# Editing a minibinder against a nuclear transport factor 2 family protein

The starting design was a helical minibinder of 76 residues, modelled against a nuclear transport factor 2 family protein from Actinomycetes. All structures and binding outcomes described here were computed, not measured.

Target sequence: MRLDYTSLNGGEPVVLGPGQIVDAWERGLGGYDATHHMITNHLVEVTGDTAVCTASFQATHRLENRFGSPLWTLGGTYRFDLVREGDWKIGGLVMTATWADGNQQLATLAAEGR

Starting binder sequence: SEKEKVLMLVELFMFMRDMSFSGSFFDELGIESEEDAELAFDFASYLVKNNIPFSGNMSPEEFLKMYRKFKERRRQ

Predicted starting complex, target first:
Amino acid sequence: MRLDYTSLNGGEPVVLGPGQIVDAWERGLGGYDATHHMITNHLVEVTGDTAVCTASFQATHRLENRFGSPLWTLGGTYRFDLVREGDWKIGGLVMTATWADGNQQLATLAAEGR
Amino acid sequence: SEKEKVLMLVELFMFMRDMSFSGSFFDELGIESEEDAELAFDFASYLVKNNIPFSGNMSPEEFLKMYRKFKERRRQ
Repeated sequence: MRLDYTSLNGGEPVVLGPGQIVDAWERGLGGYDATHHMITNHLVEVTGDTAVCTASFQATHRLENRFGSPLWTLGGTYRFDLVREGDWKIGGLVMTATWADGNQQLATLAAEGR
Repeated sequence: SEKEKVLMLVELFMFMRDMSFSGSFFDELGIESEEDAELAFDFASYLVKNNIPFSGNMSPEEFLKMYRKFKERRRQ
């Protein structure tokens, strides 16, 4: 699966297998007290054995700490690229971050707490 | 329809990601290897292919029960 989070993190898109995706989620999200991803406004276009799904998102992360706000939120859009090889599968994800608010240092604290 | 299947798969993917905050969800799924992770994503495709009802408000425990039944059937 190709992941493009460069709008937030810079660098280059990466290709991850299923186990690497799970590891990334655990490292990135597992250190928070809670997370919630709201996904809305889905648009799906199917062309033969390929599809594109676009959506808007707002992701909130919570971690209690002694140094600042326990919250930060990221907003933007997703583009999913899908292929049908027997069954539908997600082949790619592009996250385009358009705004952020709150204590983004929580991302570092969450990662260190793992 | 194919559009509905695509949408359902995206929703399942995001559900699994959102559940990762607990730190125990993937441990309870039994993901210890690349093969285990592949099976978890195969389960999502299985739900979509067979039009098995899914809700983003489903509890982690209910999802785990469905997954364990899926794993048992594949071993037979």

The binder's first helix lay across the target's strands, presenting Val6, Leu9, Val10, Phe13 and Met14 to a largely hydrophobic surface. Phe26 in helix 2 and Phe41 in helix 3 met the target helix bearing Trp25. Each variant was built from and compared with the reference, the best design so far, and its edits were kept only if the prediction improved.

## E2K and K3F

The predicted affinity of the E2K/K3F variant came out far behind the reference. In helix 1, Glu2 had touched target Val46 and hydrogen-bonded to target Trp88, while Lys3 lay against target Val44. Lysine cannot accept a hydrogen bond as glutamate does, but the variant could not be placed reliably, leaving the cause uncertain.

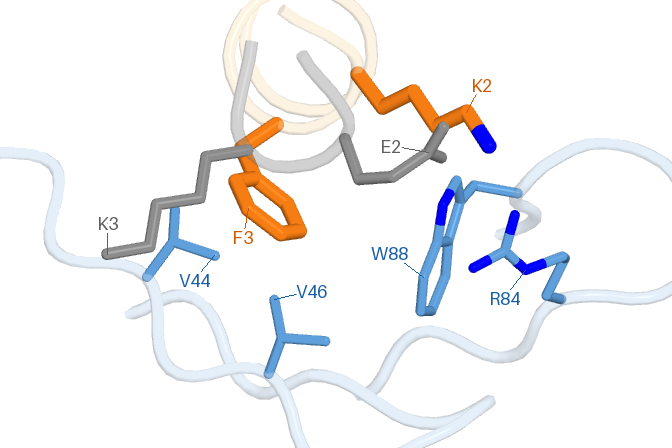
E2K and K3F near target Val44, Val46 and Trp88, with old side chains gray, new ones orange and target residues blue. The close-ups each come from a single predicted structure, whose polar contacts are dashed; only those that persist from model to model count as bonds in the text.

## K3R and M16E

For the K3R/M16E variant, the modelled strength of binding shrank. Arg3 preserved the contact with target Val44, but Glu16 only grazed target Trp25, where methionine had packed. A carboxylate was probably a poor partner for that aromatic ring.

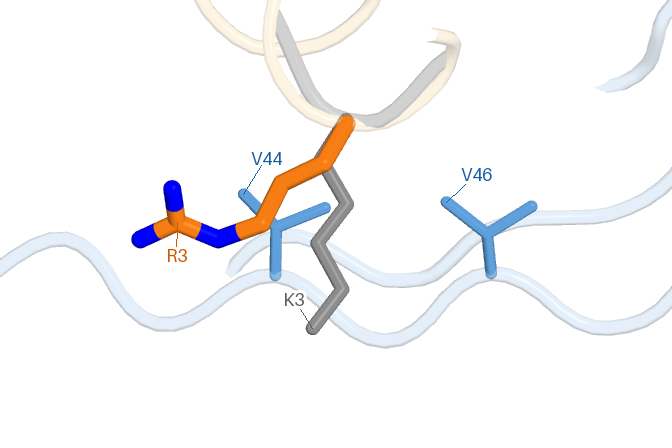
K3R beside target Val44 and Val46.

## E34R and K49H

On this prediction, E34R with K49H would make binding much weaker. In helix 3, Glu34 had hydrogen-bonded to the backbone of target Gly19, and Lys49 had formed a salt bridge with target Asp87. Positive arginine and mostly neutral histidine seemed ill suited to those respective roles, although no dependable complex emerged to confirm this.

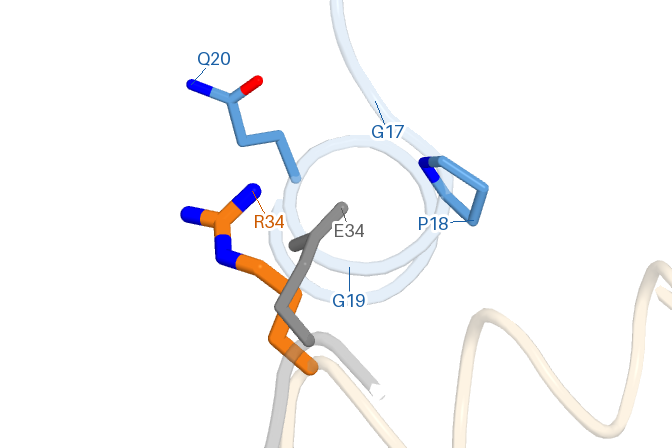
E34R beside target Gly17, Pro18, Gly19 and Gln20.

## F13M and M16V

Set against the reference, F13M/M16V fell far behind in computed affinity. Phe13 had nestled among target Met1, Trp25, Phe80 and Ile90; methionine reached only Trp25 and Ile90 of that group. The shorter Val16 scarcely met target Trp25. Together, the edits appeared to underfill the hydrophobic centre of the interface.

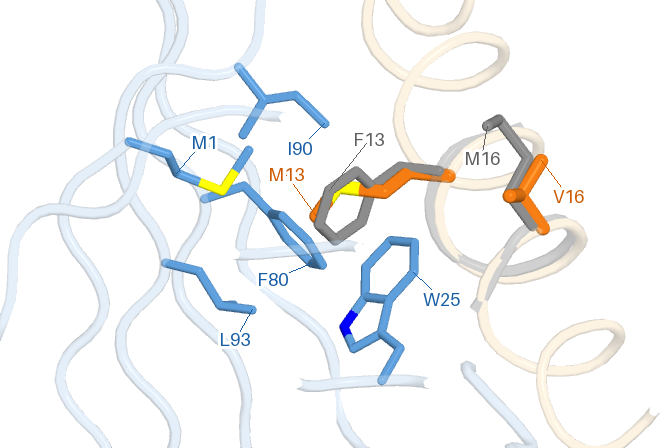
F13M and M16V among target Met1, Trp25, Phe80 and Ile90.

## K5F and F41I

For K5F/F41I, the expected strength of binding dropped sharply. Lys5 had rested on target Trp88, and Phe41 on target Pro18 and Trp25. With no trustworthy placement of the variant, the loss could not be traced to either site.

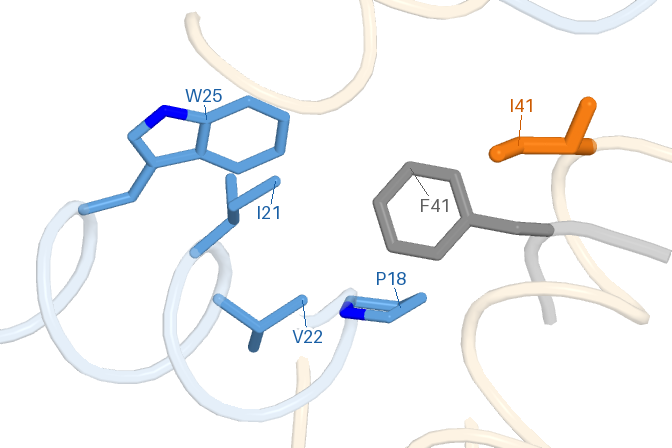
F41I near target Pro18, Ile21, Val22 and Trp25.

## F26L and S45A

F26L with S45A was predicted to leave binding about the same, and neither edit was kept. Leu26 retained phenylalanine's contacts with target Val22 and Glu26 but lost target Trp25. Ala45 gave up serine's hydrogen bond to the backbone of target Trp88. These interactions may have been dispensable, or their loss offset as binder Asp27 ceased to crowd the like charge of target Glu26.

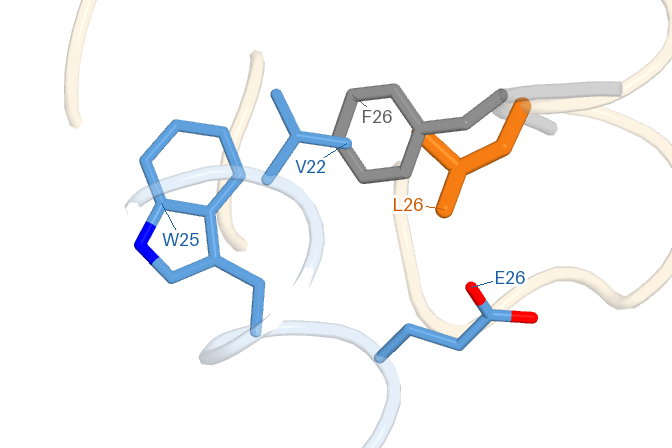
F26L beside target Val22, Trp25 and Glu26.

## L9F and D18L

The predicted affinity of L9F/D18L trailed that of the reference. Phe9 touched target Trp88, Lys89 and Ile90, just as leucine had. Further along helix 1, Leu18 forfeited aspartate's hydrogen bond to target His37 and found no lasting partner. Either the added bulk or the missing bond could have been responsible.

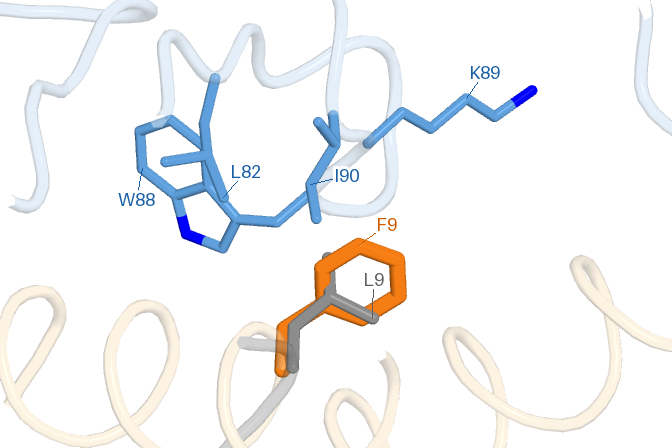
L9F among target Leu82, Trp88, Lys89 and Ile90.

## A37P and E38A

For A37P/E38A, modelled binding weakened greatly. Both original residues had touched target Pro18; Ala38 still did, while Pro37 met target Gly19 and Val22 instead. Proline lacks a backbone amide hydrogen and may have distorted helix 3. Binder Ser20 also lost contact with target Trp25, suggesting a wider disturbance.

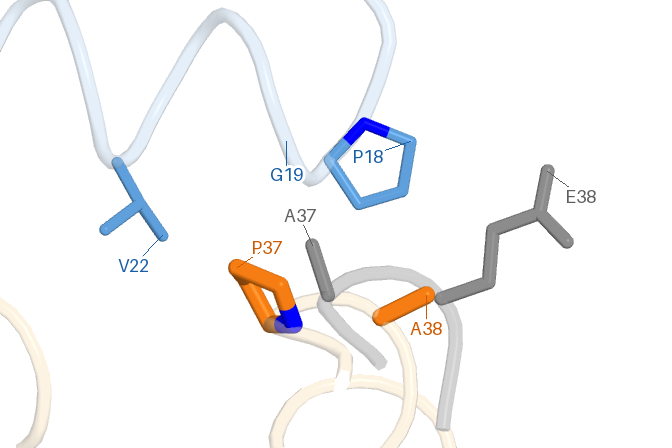
A37P and E38A near target Pro18, Gly19 and Val22.

## F21A and E38F

On this prediction, F21A with E38F would make binding little different, so the reference stood. Ala21 kept the contact with target Thr35 and added target Ala34, while Phe38 lay on target Pro18 as glutamate had. Neither site seemed to reward an aromatic ring, unless opposing effects cancelled.

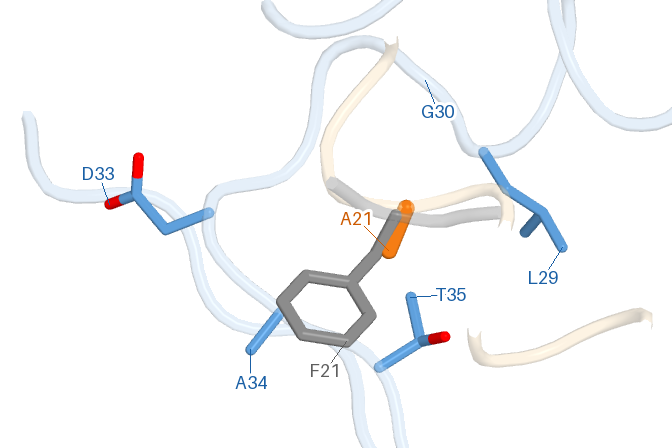
F21A near target Asp33, Ala34 and Thr35.

## L7I and L9Q

The computed affinity of L7I/L9Q came out behind the reference. Ile7 kept target His42 and added target Val44. Gln9 stayed against target Trp88 and Ile90, exchanging target Lys89 for Leu82. Placing a polar amide among these hydrophobic neighbours plausibly cost more than new hydrogen bonds elsewhere returned.

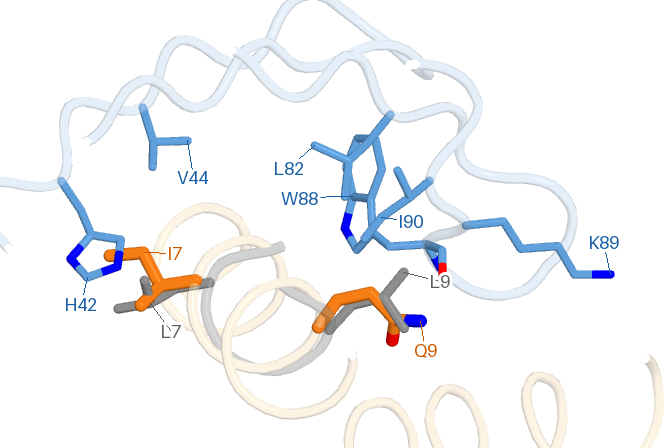
L7I and L9Q near target His42, Val44, Leu82, Trp88 and Ile90.

## M16L and R17T

For M16L/R17T, the predicted strength of binding declined. Leu16 preserved the packing against target Trp25. Thr17 still met target Trp25 and His37 but lacked arginine's contact with target Leu29 and its hydrogen bonds to target Tyr5 and Tyr78. Short, beta-branched threonine may have suited both the site and the helix less well.

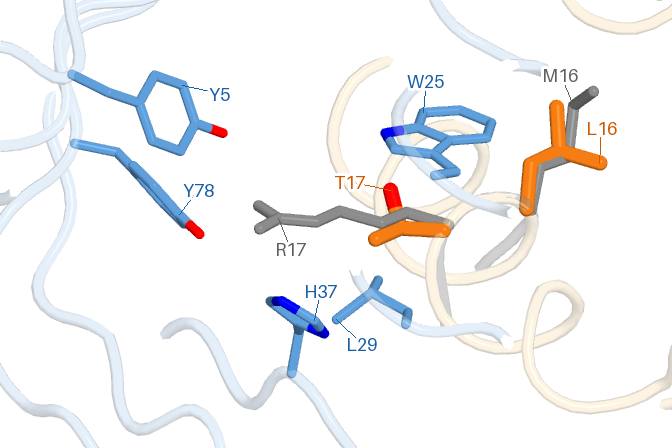
M16L and R17T near target Tyr5, Trp25, Leu29, His37 and Tyr78.

## D18E and A40L

D18E with A40L was predicted to make binding stronger, and this variant became the reference. The longer Glu18 hydrogen-bonded to target Thr35 in place of target His37, which now bonded to binder Arg17. Leu40 in helix 3, like alanine before it, made no persistent target contact. The gain could have reflected the rearranged polar network or an effect within the binder.

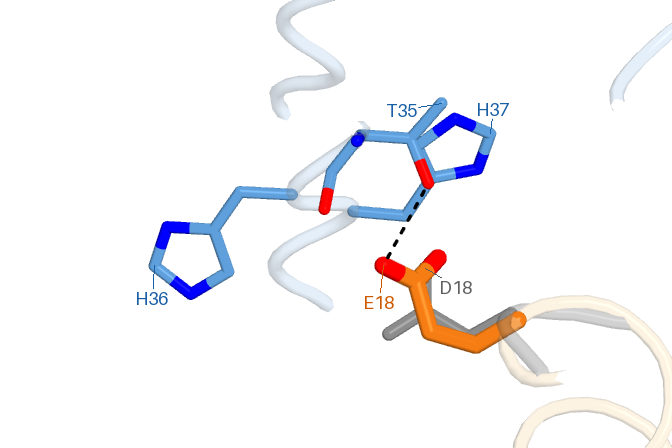
D18E beside target Thr35, His36 and His37.

## L9F and K49L

The expected affinity of L9F/K49L fell behind the new reference. Phe9 again kept leucine's partners, although binder Lys5 lost target Trp88. Leu49 touched target Asp87 but could not replace lysine's salt bridge. That loss was a plausible cost, but phenylalanine at position 9 had now appeared in two setbacks.

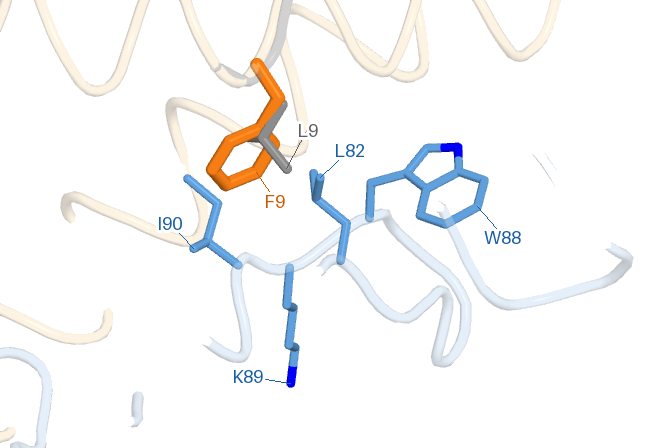
L9F against target Leu82, Trp88, Lys89 and Ile90.

## S20A and F21Q

For S20A/F21Q, the modelled strength of binding grew, and both edits were carried forward. Ala20 lay against target Trp25 as serine had. Whereas Phe21 only brushed the target in the reference, Gln21 hydrogen-bonded to the backbone of target Tyr32 and Asp33 and packed against target Ala34 and Thr35. An amide, able to donate and accept hydrogen bonds, probably suited this accessible backbone. Target His37 also switched its hydrogen bond from binder Arg17 to Glu18.

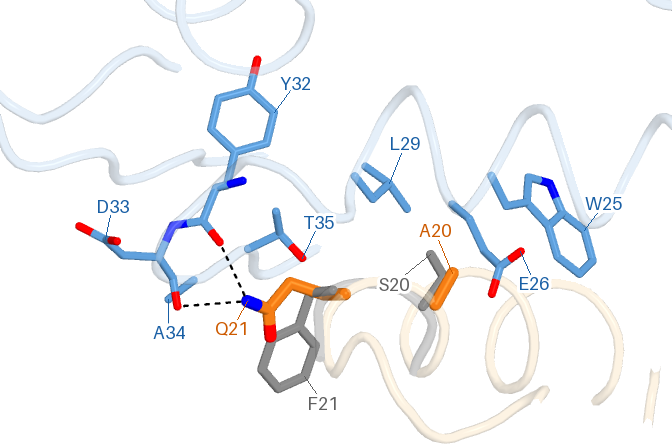
S20A and F21Q near target Trp25, Tyr32, Asp33, Ala34 and Thr35.

## V6E and M16A

On this prediction, V6E with M16A would make binding weaker. Glu6 occupied valine's site among target Val44, Ala51, Leu82 and Trp88, adding a hydrogen bond to the last. That bond may not have repaid the cost of removing a charge from water. Ala16 still touched target Trp25, but offered less surface than methionine.

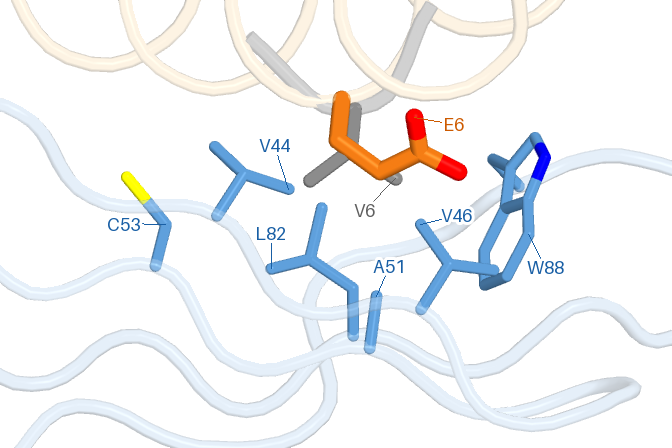
V6E among target Val44, Ala51, Leu82 and Trp88.

## A20I and K49Y

The predicted affinity of A20I/K49Y came out far behind the reference. Ile20 reached beyond target Trp25 to target Val22 and Glu26, but binder Met14, Met16 and Glu18 each lost an interaction, suggesting that its bulk displaced helix 1. Tyr49 also remained against target Asp87 without the salt bridge.

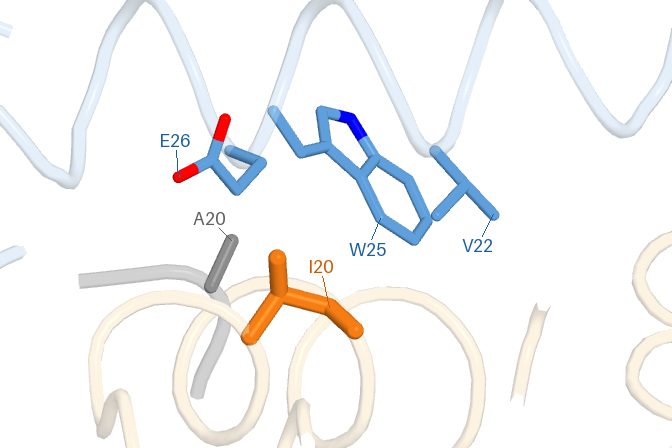
A20I beside target Val22, Trp25 and Glu26.

## R17H and D27K

For R17H/D27K, computed binding strengthened, making this variant the reference. His17 lost arginine's hydrogen bonds to target Tyr5 and Tyr78, but kept target Trp25 and Leu29 and added packing against target His37. Binder Glu18 gained a bond to the backbone of that same histidine. In helix 2, Lys27 had no stable partner, yet it replaced an acid lying near target Glu26. Better ring packing, relief of repulsion or both could have explained the gain.

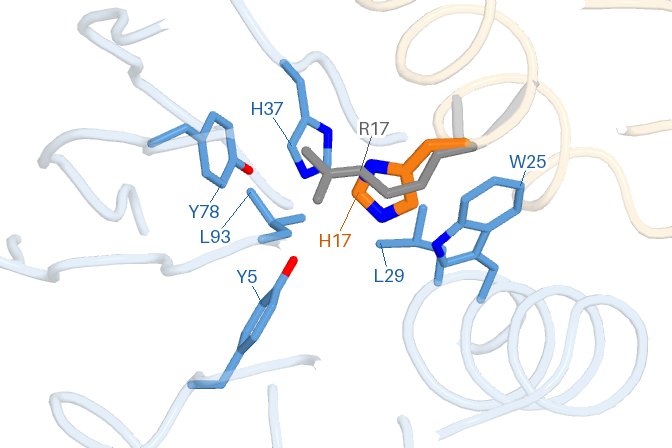
R17H among target Tyr5, Trp25, Leu29, His37 and Tyr78.

## L9A and F41I

L9A with F41I was predicted to weaken binding. Ala9 only skimmed target Leu82 and Ile90, losing leucine's hold on target Trp88 and Lys89. Ile41 kept target Pro18 but lost target Ile21 and Trp25. The hydrogen bond from binder Ser45 and the salt bridge from binder Lys49 also vanished, so the smaller side chains apparently loosened their surroundings.

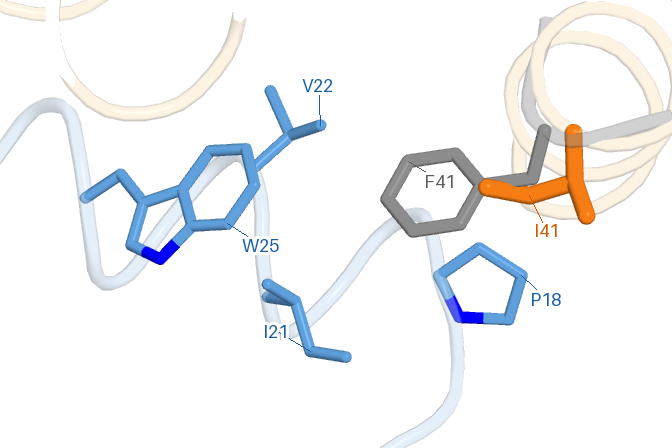
F41I beside target Pro18, Ile21, Val22 and Trp25.

## K3E and R74Q

The modelled affinity of K3E/R74Q came out roughly even with the reference, which was retained. Glu3 kept lysine's contact with target Val44 and added target Val46, suggesting that charge mattered little there. Position 74, in helix 4, had no consistent target contact before or after.

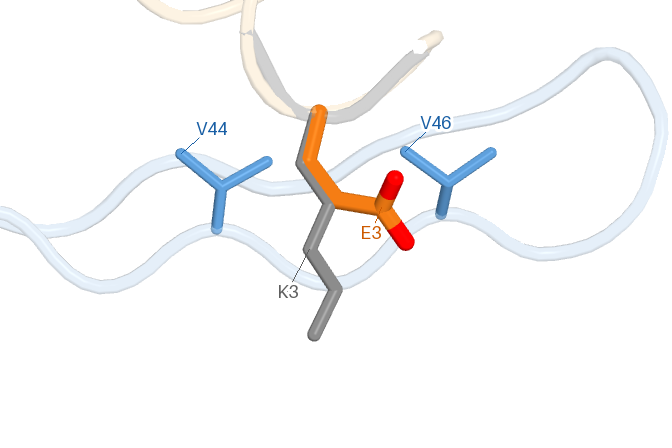
K3E beside target Val44 and Val46.

## The design with R17H, D18E, S20A, F21Q, D27K and A40L

The best design combined these six edits. It was predicted to bind far better than the starting design, with a confidently modelled interface.

Final binder sequence: SEKEKVLMLVELFMFMHEMAQSGSFFKELGIESEEDAELLFDFASYLVKNNIPFSGNMSPEEFLKMYRKFKERRRQ

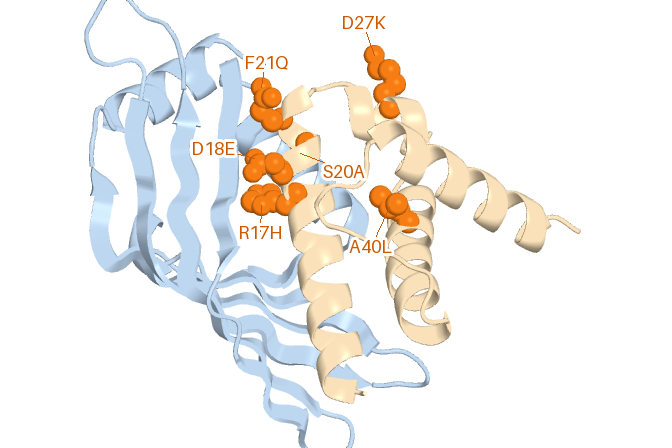
The final complex, with the target pale blue, the binder pale orange and side chains that differ from the start as orange spheres.

## What the predictions favored

The predictions favored a hydrophobic face on helix 1, with Val6 and Leu9 against target Trp88, Phe13 between target Trp25 and Phe80, and Met16 on target Trp25, joined by Phe41 from helix 3. Binder Val10 and Met14 completed this face but were never varied.

The gains clustered around its edge. They came with a histidine ring at binder position 17, glutamate at 18 to reach target Thr35 and His37, a small residue at 20, an amide at 21 for the target backbone, and lysine replacing the acid at 27 near target Glu26. Binder Glu34 and Lys49 kept their bonds to the target backbone and target Asp87, respectively.

The predictions disfavored variants that put charged or polar groups into the hydrophobic face, shrank its large side chains, added bulk at 9 or 20, placed proline in helix 3, or replaced binder Glu2, Glu34 or Lys49. Because edits always came in pairs, each preference at a single position remained an inference.